# Mutating a minibinder against Vibrio YjaB

The target is the putative N-acetyltransferase YjaB from Vibrio.

Target sequence: MYIKKAEVEDIEKIIELVVEVARHDIFPGLTEEGQAYFLSVVANEVRVSVLGADYQSVKLVIDGQLLGFAAIKKGHYITKLFVAGCIQGCGIGRKLLDHLISEFVTSETLALKASPNAVAFYQANGFSIEGQEEEINGIRYIPMKRVLSEMTQRAG

Starting minibinder: MGVYARIMEEQFRKLEESGGKEEALRELKLLRFSLIFMYKFDGDLMDEKEKRQLEEAVEAIERRIKEYLARR

A model of the two together, with the target as the first chain:
């Protein structure tokens, strides 16, 4: 297993991973309209996360298979965290999160917009709900925040 | 060059190489829709420079759509 910077050549595989994970983990909580919106925008969201100068993004690879993707914006805002269903519950999501924190975080706080299915995962990892659930175009999210100690002073 | 312009210009290049008018219009509308969604969803995370870069990309896409609609 290794975690490395996501590259342009990885984008199509990352999109496939994100769509697969979303169908199982996110779509059950969405309307058909929300599912369609998610599918219509996700490819360009991944491209922005991999290509954008303000983003750092990583892939997780096991036995030559891309099984995880994570991205952070401006050293404090997590925009993507996805782990393939076949390796969920093995602590891999935490490993990706810890990697983002150790390598890229430059702030005393982390923020994100969690899908409802992921709230428990982030609470177990030190995040608190910061606001009420919101919805845009049938896509639901809950703002969450984590206050970091001194261990993140010069991540990256 | 901002990331929105980079994605947009790559899409413009691909569509000039491969597409018929209908496919080009569909792909440009999808790209425009994606950028508008990102502005809504992540706008609170954007500074004024990034917002302007995104708006400029949306405007350029809209102009390209009009160009395709005007083709015979």
């Amino acid at each position: 297993m290794y975690i490395k910077k996501a590259e342009v050549e990885d984008i199509e595989k990352i999109i496939e991973l994100v769509v697969e994970v979303a169908r199982h983990d996110i779509f059950p909580g969405l309307t058909e309209e929300g599912q369609a919106y998610f599918l219509s925008v996700v490819a360009n969201e991944v491209r922005v996360s991999v290509l954008g100068a303000d983003y750092q993004s990583v892939k997780l690879v096991i036995d030559g298979q891309l099984l995880g993707f994570a991205a952070i914006k401006k050293g404090h805002y997590i925009t993507k965290l996805f782990v393939a269903g076949c390796i969920q519950g093995c602590g891999i999501g935490r490993k990706l999160l810890d990697h983002l924190i150790s390598e890229f975080v430059t702030s005393e706080t982390l923020a994100l917009k969690a899908s409802p299915n992921a709230v428990a995962f982030y609470q177990a990892n030190g995040f608190s709900i910061e606001g009420q659930e919101e919805e845009i175009n049938g896509i639901r999210y809950i703002p969450m925040k984590r206050v970091l100690s001194e261990m993140t002073q010069r991540a990256g | 060059m901002g990331v929105y312009a980079r994605i947009m210009e790559e899409q413009f290049r691909k569509l000039e190489e491969s597409g018929g008018k209908e496919e080009a219009l569909r792909e440009l509308k999808l790209l425009r829709f994606s950028l508008i969604f990102m502005y809504k969803f992540d706008g609170d995370l954007m500074d004024e420079k990034e917002k302007r870069q995104l708006e400029e990309a949306v405007e350029a896409i809209e102009r390209r759509i009009k160009e395709y609609l005007a083709r015979r």

All structures and outcomes described here were computed, and none was measured in an experiment.

## Design 1: L45Y

The L45Y mutation raised predicted affinity. Leu45, in the loop after the binder's second helix, had touched only the target's Tyr77. Tyrosine kept that contact, reached His76 and Ala111, and made a backbone hydrogen bond with Lys73. The binder's Asp42 also gained packing and a hydrogen bond with Tyr77. The broader side chain probably covered this patch better, although the improvement may have been shared across the loop and its neighbours. This design became the parent sequence.

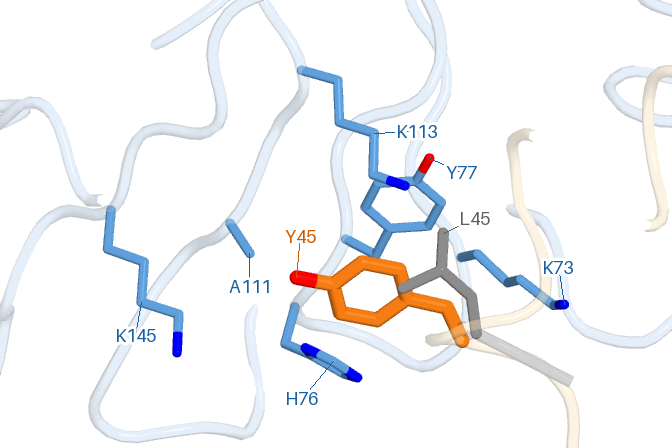
L45Y beside target Lys73, His76, Tyr77 and Ala111, with the old side chain in gray, the new one in orange and target residues in blue. Throughout, dashed lines are the polar contacts of just the one model drawn; some don't hold up in repeat predictions, and the text doesn't count them.

## Design 2: L31V

L31V gave a predicted loss. Leu31, on the binder's second helix, only grazed the target's Asn44, and valine did the same, so the contacts did not explain the result. Valine branches close to the backbone and generally suits helices less well than leucine, which may have mattered. The mutation was dropped.

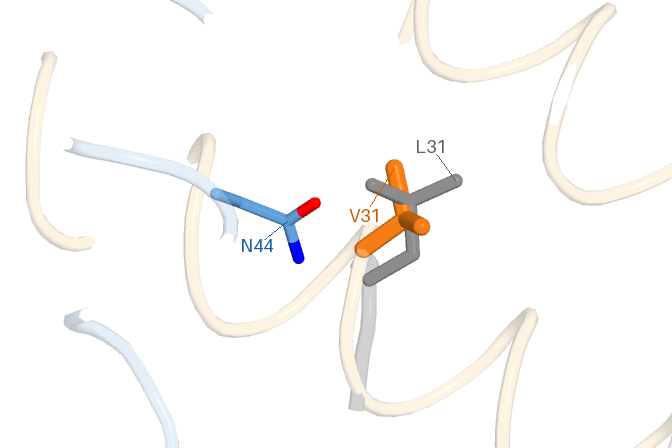
L31V near target Asn44.

## Design 3: Y4S+R6K

Predicted binding was much weaker with Y4S+R6K, both in the binder's first helix. Ser4 still touched the target's Val48, as tyrosine had, but Lys6 did not maintain arginine's contact with Leu51. The binder's Val3 and Ile7 also lost Val48, and its Met38 lost Asn44. Smaller side chains plausibly loosened the helix's hold on this hydrophobic patch, though their separate effects were unknown. Neither was kept.

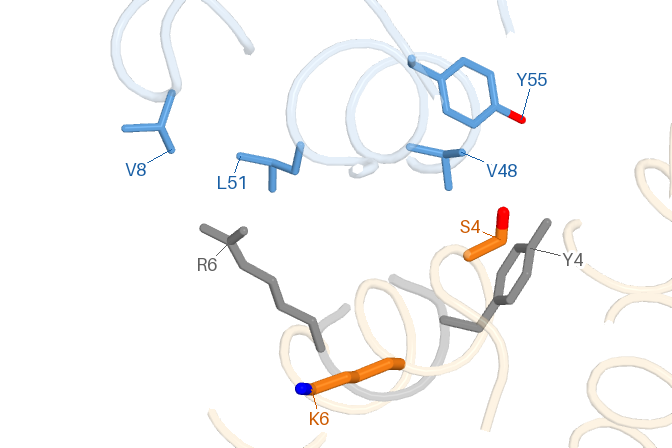
Y4S+R6K with target Val8, Val48, Leu51 and Tyr55.

## Design 4: F37H+Y45N

F37H+Y45N left predicted affinity about the same. Phe37, on the binder's second helix, had rested against the target's Tyr37, Val41, Glu45, Ile136 and Ile139. Histidine retained packing with Tyr37 and Val41 and hydrogen-bonded to Tyr37 and Glu45, but lost the isoleucines. In the binder's loop, Asn45 gave up the target's His76 and Ala111 while keeping Tyr77 and the backbone bond with Lys73. New polar bonds may have offset lost packing. The parent sequence stayed unchanged.

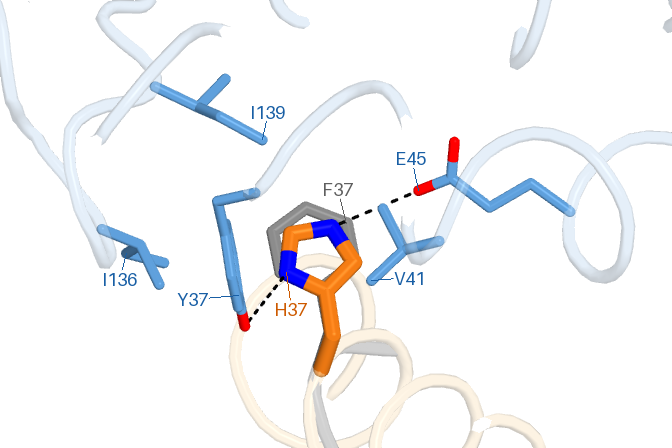
F37H among target Tyr37, Val41, Glu45, Ile136 and Ile139.

## Design 5: D42Y+E50H

D42Y+E50H caused a large predicted loss. Asp42, at the end of the binder's second helix, had hydrogen-bonded to the target's Tyr77. Glu50, on the third helix, had formed a salt bridge with the target's Lys73. Each also lay near a target acid, Glu45 and Asp54 respectively. The variant could not be placed reliably on the target, so its contacts were unknown. Added bulk or loss of the salt bridge could have been responsible, and both mutations were discarded.

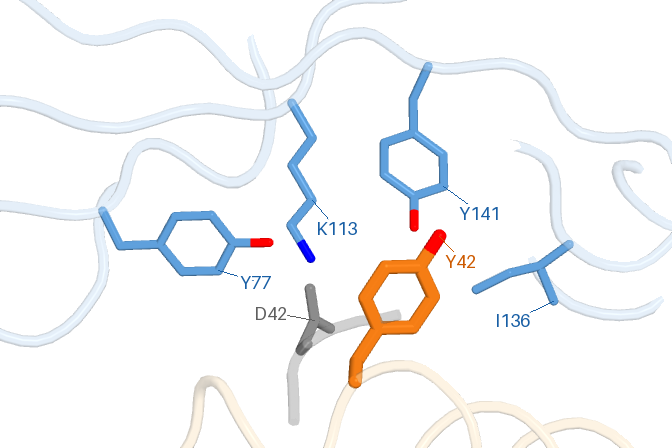
D42Y, with the variant laid onto the parent's pose, near target Tyr77, Lys113, Ile136 and Tyr141.

## Design 6: S34A+K40A

The modelled interface improved with S34A+K40A, both on the binder's second helix. Ala34 gave up serine's hydrogen bond to the target's Asn44, but stayed against Val41 and Asn44 and added packing with Ser40. Binder Ala40 touched the target's Ile136, as lysine had.

Nearby, the binder's Leu30 gained the target's Ala36 and Tyr37 and a backbone hydrogen bond with Ser40, while binder Phe37 lost target Tyr37 and Glu45. Small, helix-favoring alanines may have let the helix settle more snugly, but neither could be credited alone. Both joined L45Y in the parent sequence.

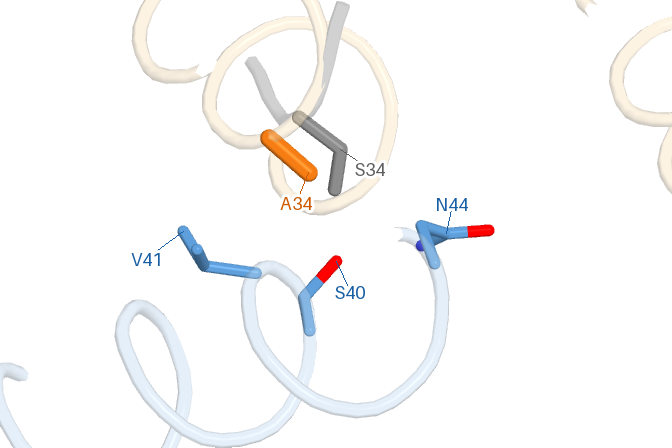
S34A facing target Ser40, Val41 and Asn44.

## Design 7: L30I

Predicted affinity was lower with L30I. Leu30, on the binder's second helix, had spanned the target's Ala36, Tyr37 and Ser40. Isoleucine kept only Tyr37 and lost the backbone bond with Ser40. The binder's Ala34 also lost Asn44, and its Lys14 came near the target's similarly charged Arg47. Since leucine and isoleucine are isomers, shape probably mattered more than hydrophobicity. Leucine was retained.

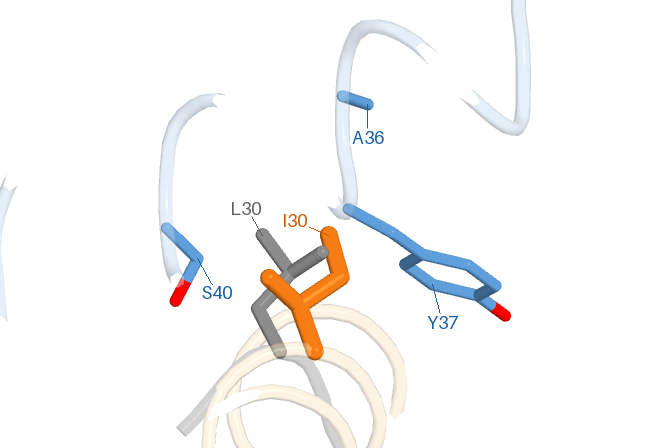
L30I beside target Ala36, Tyr37 and Ser40.

## Design 8: I7A+L30M

I7A+L30M weakened predicted binding. On the binder's first helix, Ile7 had lain against the target's Arg47 and Val48, whereas alanine merely brushed that area. Met30 preserved the contacts with target Ala36 and Tyr37 and the backbone bond with Ser40, though not the packing against Ser40. The binder's Gln11 gained contact with Arg47 and a hydrogen bond to Asn44, but its Met38 lost Val48. Thinner coverage of Val48 was a plausible cause, without excluding a cost from methionine. Neither mutation was carried forward.

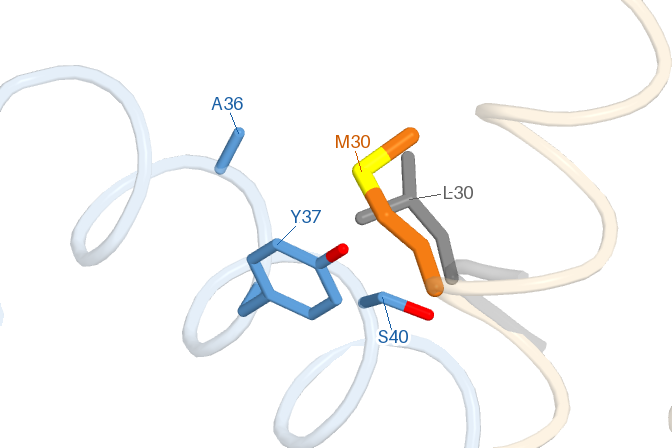
L30M beside target Ala36, Tyr37 and Ser40.

## Design 9: A34M+F41M

With A34M+F41M, the modelled interface deteriorated sharply. Both sites lie on the binder's second helix. Met34 kept the target's Val41 and Asn44 but lost Ser40. Met41 kept phenylalanine's contacts with the target's Lys113 and Tyr141 but lost Ile136. The binder's Phe33 picked up Ile136, yet its Tyr4, Met38 and Ala40 lost Val48, Asn44 and Ile136 respectively. Such scattered losses suggested that the binder had shifted, perhaps to accommodate the longer side chain at position 34. The pair was dropped.

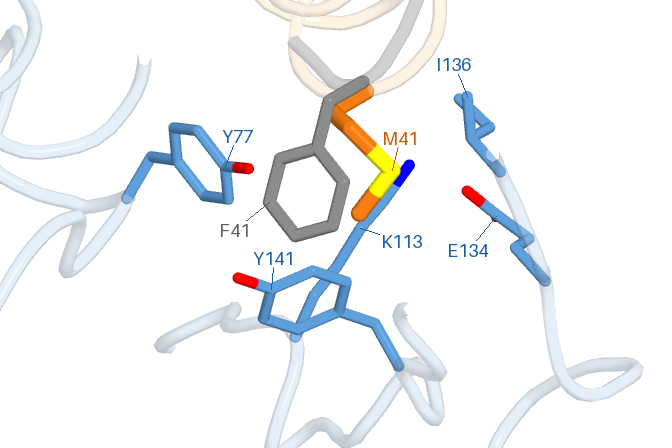
F41M near target Tyr77, Lys113, Ile136 and Tyr141.

## Design 10: L31V

L31V, now tested in the parent sequence carrying both alanines, again lowered predicted affinity. Leucine and valine alike only skimmed the target's Ser40 and Asn44, so the contacts still offered no explanation. The repeated result was consistent with an effect on the binder's own helix. Leu31 stayed.

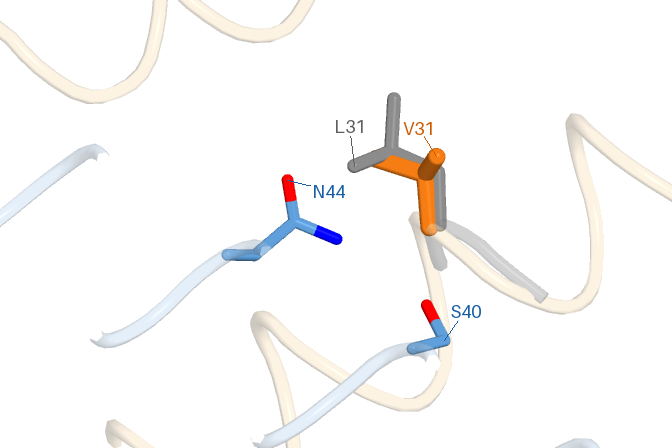
L31V near target Ser40 and Asn44.

## Design 11: F37Y+Y45F

Predicted binding was essentially unchanged by F37Y+Y45F. The binder's new Tyr37 retained the target's Val41 and Ile136 but lost Asn137 and Ile139. Binder Phe45 reproduced tyrosine's contacts with His76, Tyr77 and Ala111, along with the backbone bond with Lys73. The hydroxyl at position 45 therefore appeared unnecessary for those contacts, and position 37 seemed to tolerate a similar ring. The parent sequence was kept.

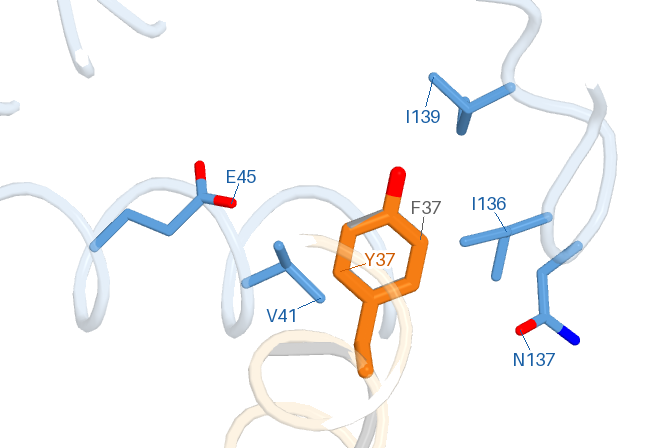
F37Y among target Val41, Ile136, Asn137 and Ile139.

## Design 12: D42H

D42H made no clear difference to predicted affinity. Like the binder's Asp42, histidine touched and hydrogen-bonded to the target's Tyr77. It also replaced an acid-to-acid approach to the target's Glu45 with a hydrogen bond, while binder Tyr45 gained Lys113. These changes looked favorable, so the original repulsion may have cost little. The result also showed that aspartate itself was dispensable, although it remained in the parent sequence.

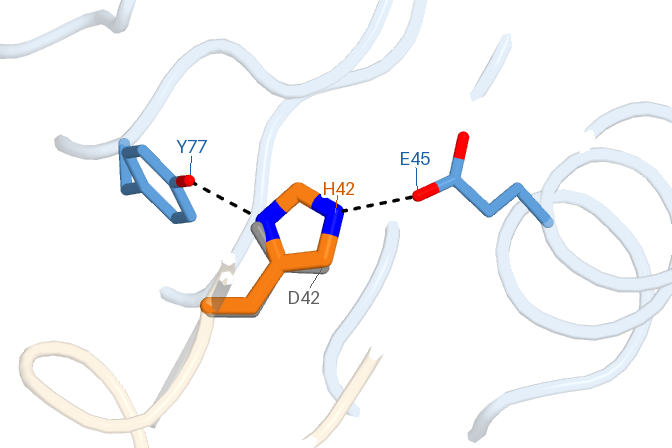
D42H beside target Glu45 and Tyr77.

## Design 13: F33Y+A34Y

Predicted affinity fell steeply with F33Y+A34Y. On the binder's second helix, Phe33 had touched the target's Tyr37, Val41 and Asn137, but tyrosine kept only Tyr37. Tyr34 left the target's Ser40 and extended past Val41 and Asn44 to Glu45 and Val48. Meanwhile, the binder's Tyr4 and Ile7 lost Val48, and its Arg6 lost Leu51.

The bulky Tyr34 may have displaced the first helix, though F33Y could also have contributed. Gains elsewhere, including a salt bridge from binder Glu50 to target Lys74, did not compensate. Both mutations were discarded.

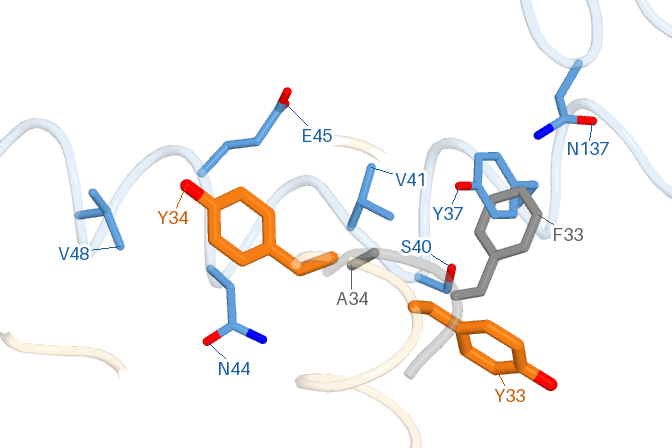
F33Y+A34Y with target Tyr37, Ser40, Val41, Asn44, Glu45, Val48 and Asn137.

## Design 14: F41K

With F41K, predicted binding held about level. The binder's Lys41 lost phenylalanine's packing against the target's Lys113 and Ile136, but kept Tyr141 and the backbone bond with Lys113. It added a salt bridge to the target's Glu45, and binder Phe37 gained Tyr141. Charge pairing may have made up for the lost packing. An aromatic ring was thus not required here, which turned suspicion toward A34M in design 9 without proving it responsible. Phe41 was retained.

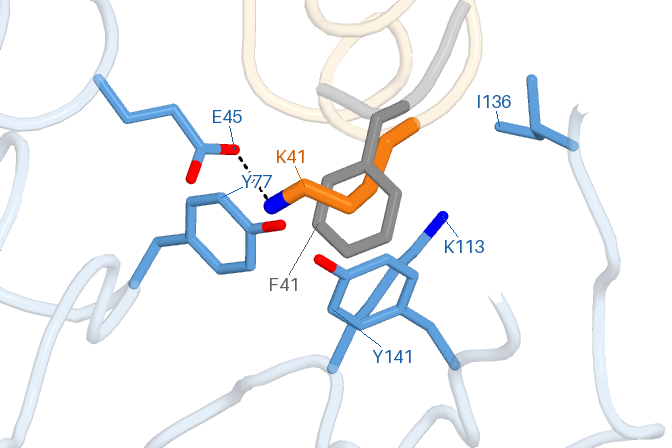
F41K near target Glu45, Lys113, Ile136 and Tyr141.

## Design 15: L30A+F37W

The pair L30A+F37W brought a large predicted loss. Binder Ala30 lost leucine's hold on the target's Ala36, Tyr37 and Ser40, making only glancing contact with Ser40 and Asn44. Binder Trp37 kept Val41, Ile136 and Ile139, lost Asn137, and added the target's Tyr37 and Glu45, hydrogen-bonding to the latter. The binder's Leu31 gained Asn44, but its Phe33, Ala34 and Met38 all lost contacts. Truncating Leu30 probably hurt, and tryptophan's bulk may have done so too. Neither was kept.

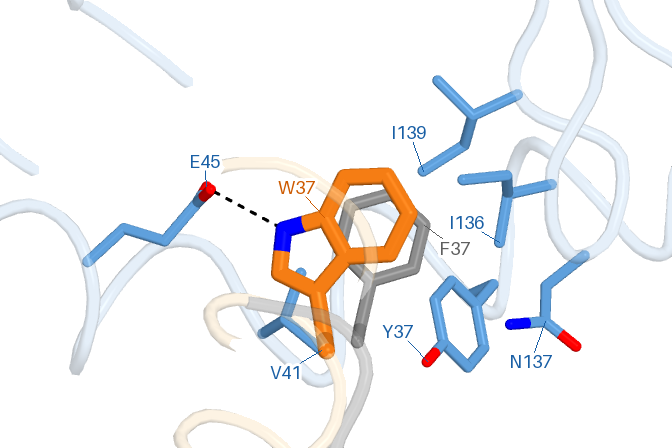
F37W among target Tyr37, Val41, Glu45, Ile136, Asn137 and Ile139.

## Design 16: F37N

F37N made predicted binding far weaker. The binder's Asn37 touched the target's Tyr37 and hydrogen-bonded to Asn137, but gave up phenylalanine's contacts with Val41, Ile136 and Ile139. Binder Leu30 also lost the target's Ala36 and Tyr37 and its backbone bond with Ser40. The tolerated histidine and tyrosine variants had both kept a ring against Val41, suggesting that asparagine was too small and polar to fill this site. Phe37 remained.

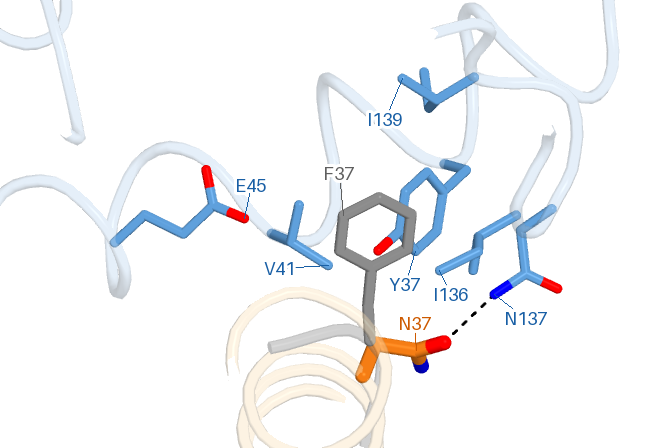
F37N among target Tyr37, Val41, Ile136, Asn137 and Ile139.

## Design 17: L30F

Predicted affinity was about the same with L30F. The binder's Phe30 matched leucine's contacts with the target's Ala36, Tyr37 and Ser40, including the backbone bond. Isoleucine, methionine and alanine had each lost at least part of this set, so covering the whole patch seemed more important than size alone. The parent sequence kept leucine.

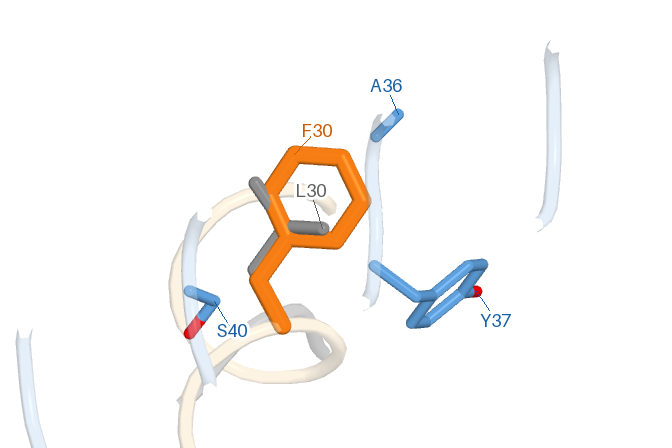
L30F beside target Ala36, Tyr37 and Ser40.

## The final design

The best sequence was design 6, carrying S34A+K40A+L45Y. Its predicted binding was much stronger than that of the starting minibinder, and its interface was modelled with confidence.

Final sequence: MGVYARIMEEQFRKLEESGGKEEALRELKLLRFALIFMYAFDGDYMDEKEKRQLEEAVEAIERRIKEYLARR

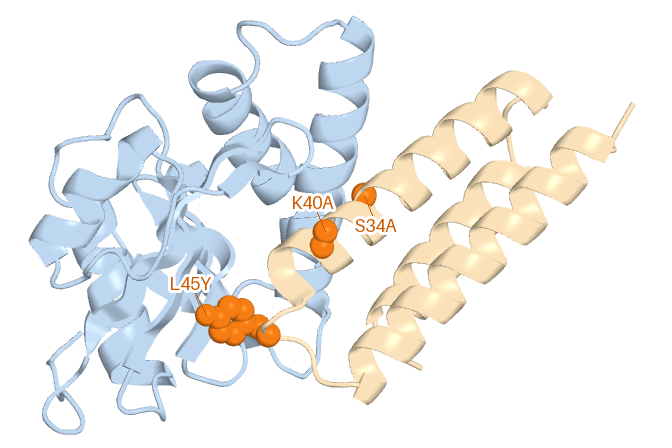
The final complex, with the target in pale blue, the binder in pale orange and the side chains changed from the start as orange spheres.

## What the predictions favored against YjaB

The binder's second helix carried the center of the interface. The predictions favored leucine or phenylalanine at position 30, covering the target's Ala36, Tyr37 and Ser40, and a medium-sized ring at position 37, against the target's Val41. Isoleucine at 30, asparagine at 37 and valine at 31 were each unfavorable. Alanines at 34 and 40 were favored as a pair, and both designs with a bulky residue at 34 fared badly, although each had another mutation.

On the first helix, the predictions favored keeping Val3, Tyr4, Arg6 and Ile7 over the target's Val48 and Leu51, with Met38 assisting from the second helix. Designs that shortened these first-helix side chains had lower predicted affinity.

At binder position 45, tyrosine was preferred to leucine beside the target's His76, Tyr77 and Ala111, while phenylalanine and asparagine were tolerated in double mutants. Position 41 accepted phenylalanine or lysine, and position 42 accepted aspartate or histidine, either of which hydrogen-bonded to Tyr77. The binder's Asp47 and Glu50 paired with the target's Lys74 and Lys73, though their value was never isolated. Overall, the predictions favored close, continuous packing, and extra hydrogen bonds did not rescue designs that lost much of it.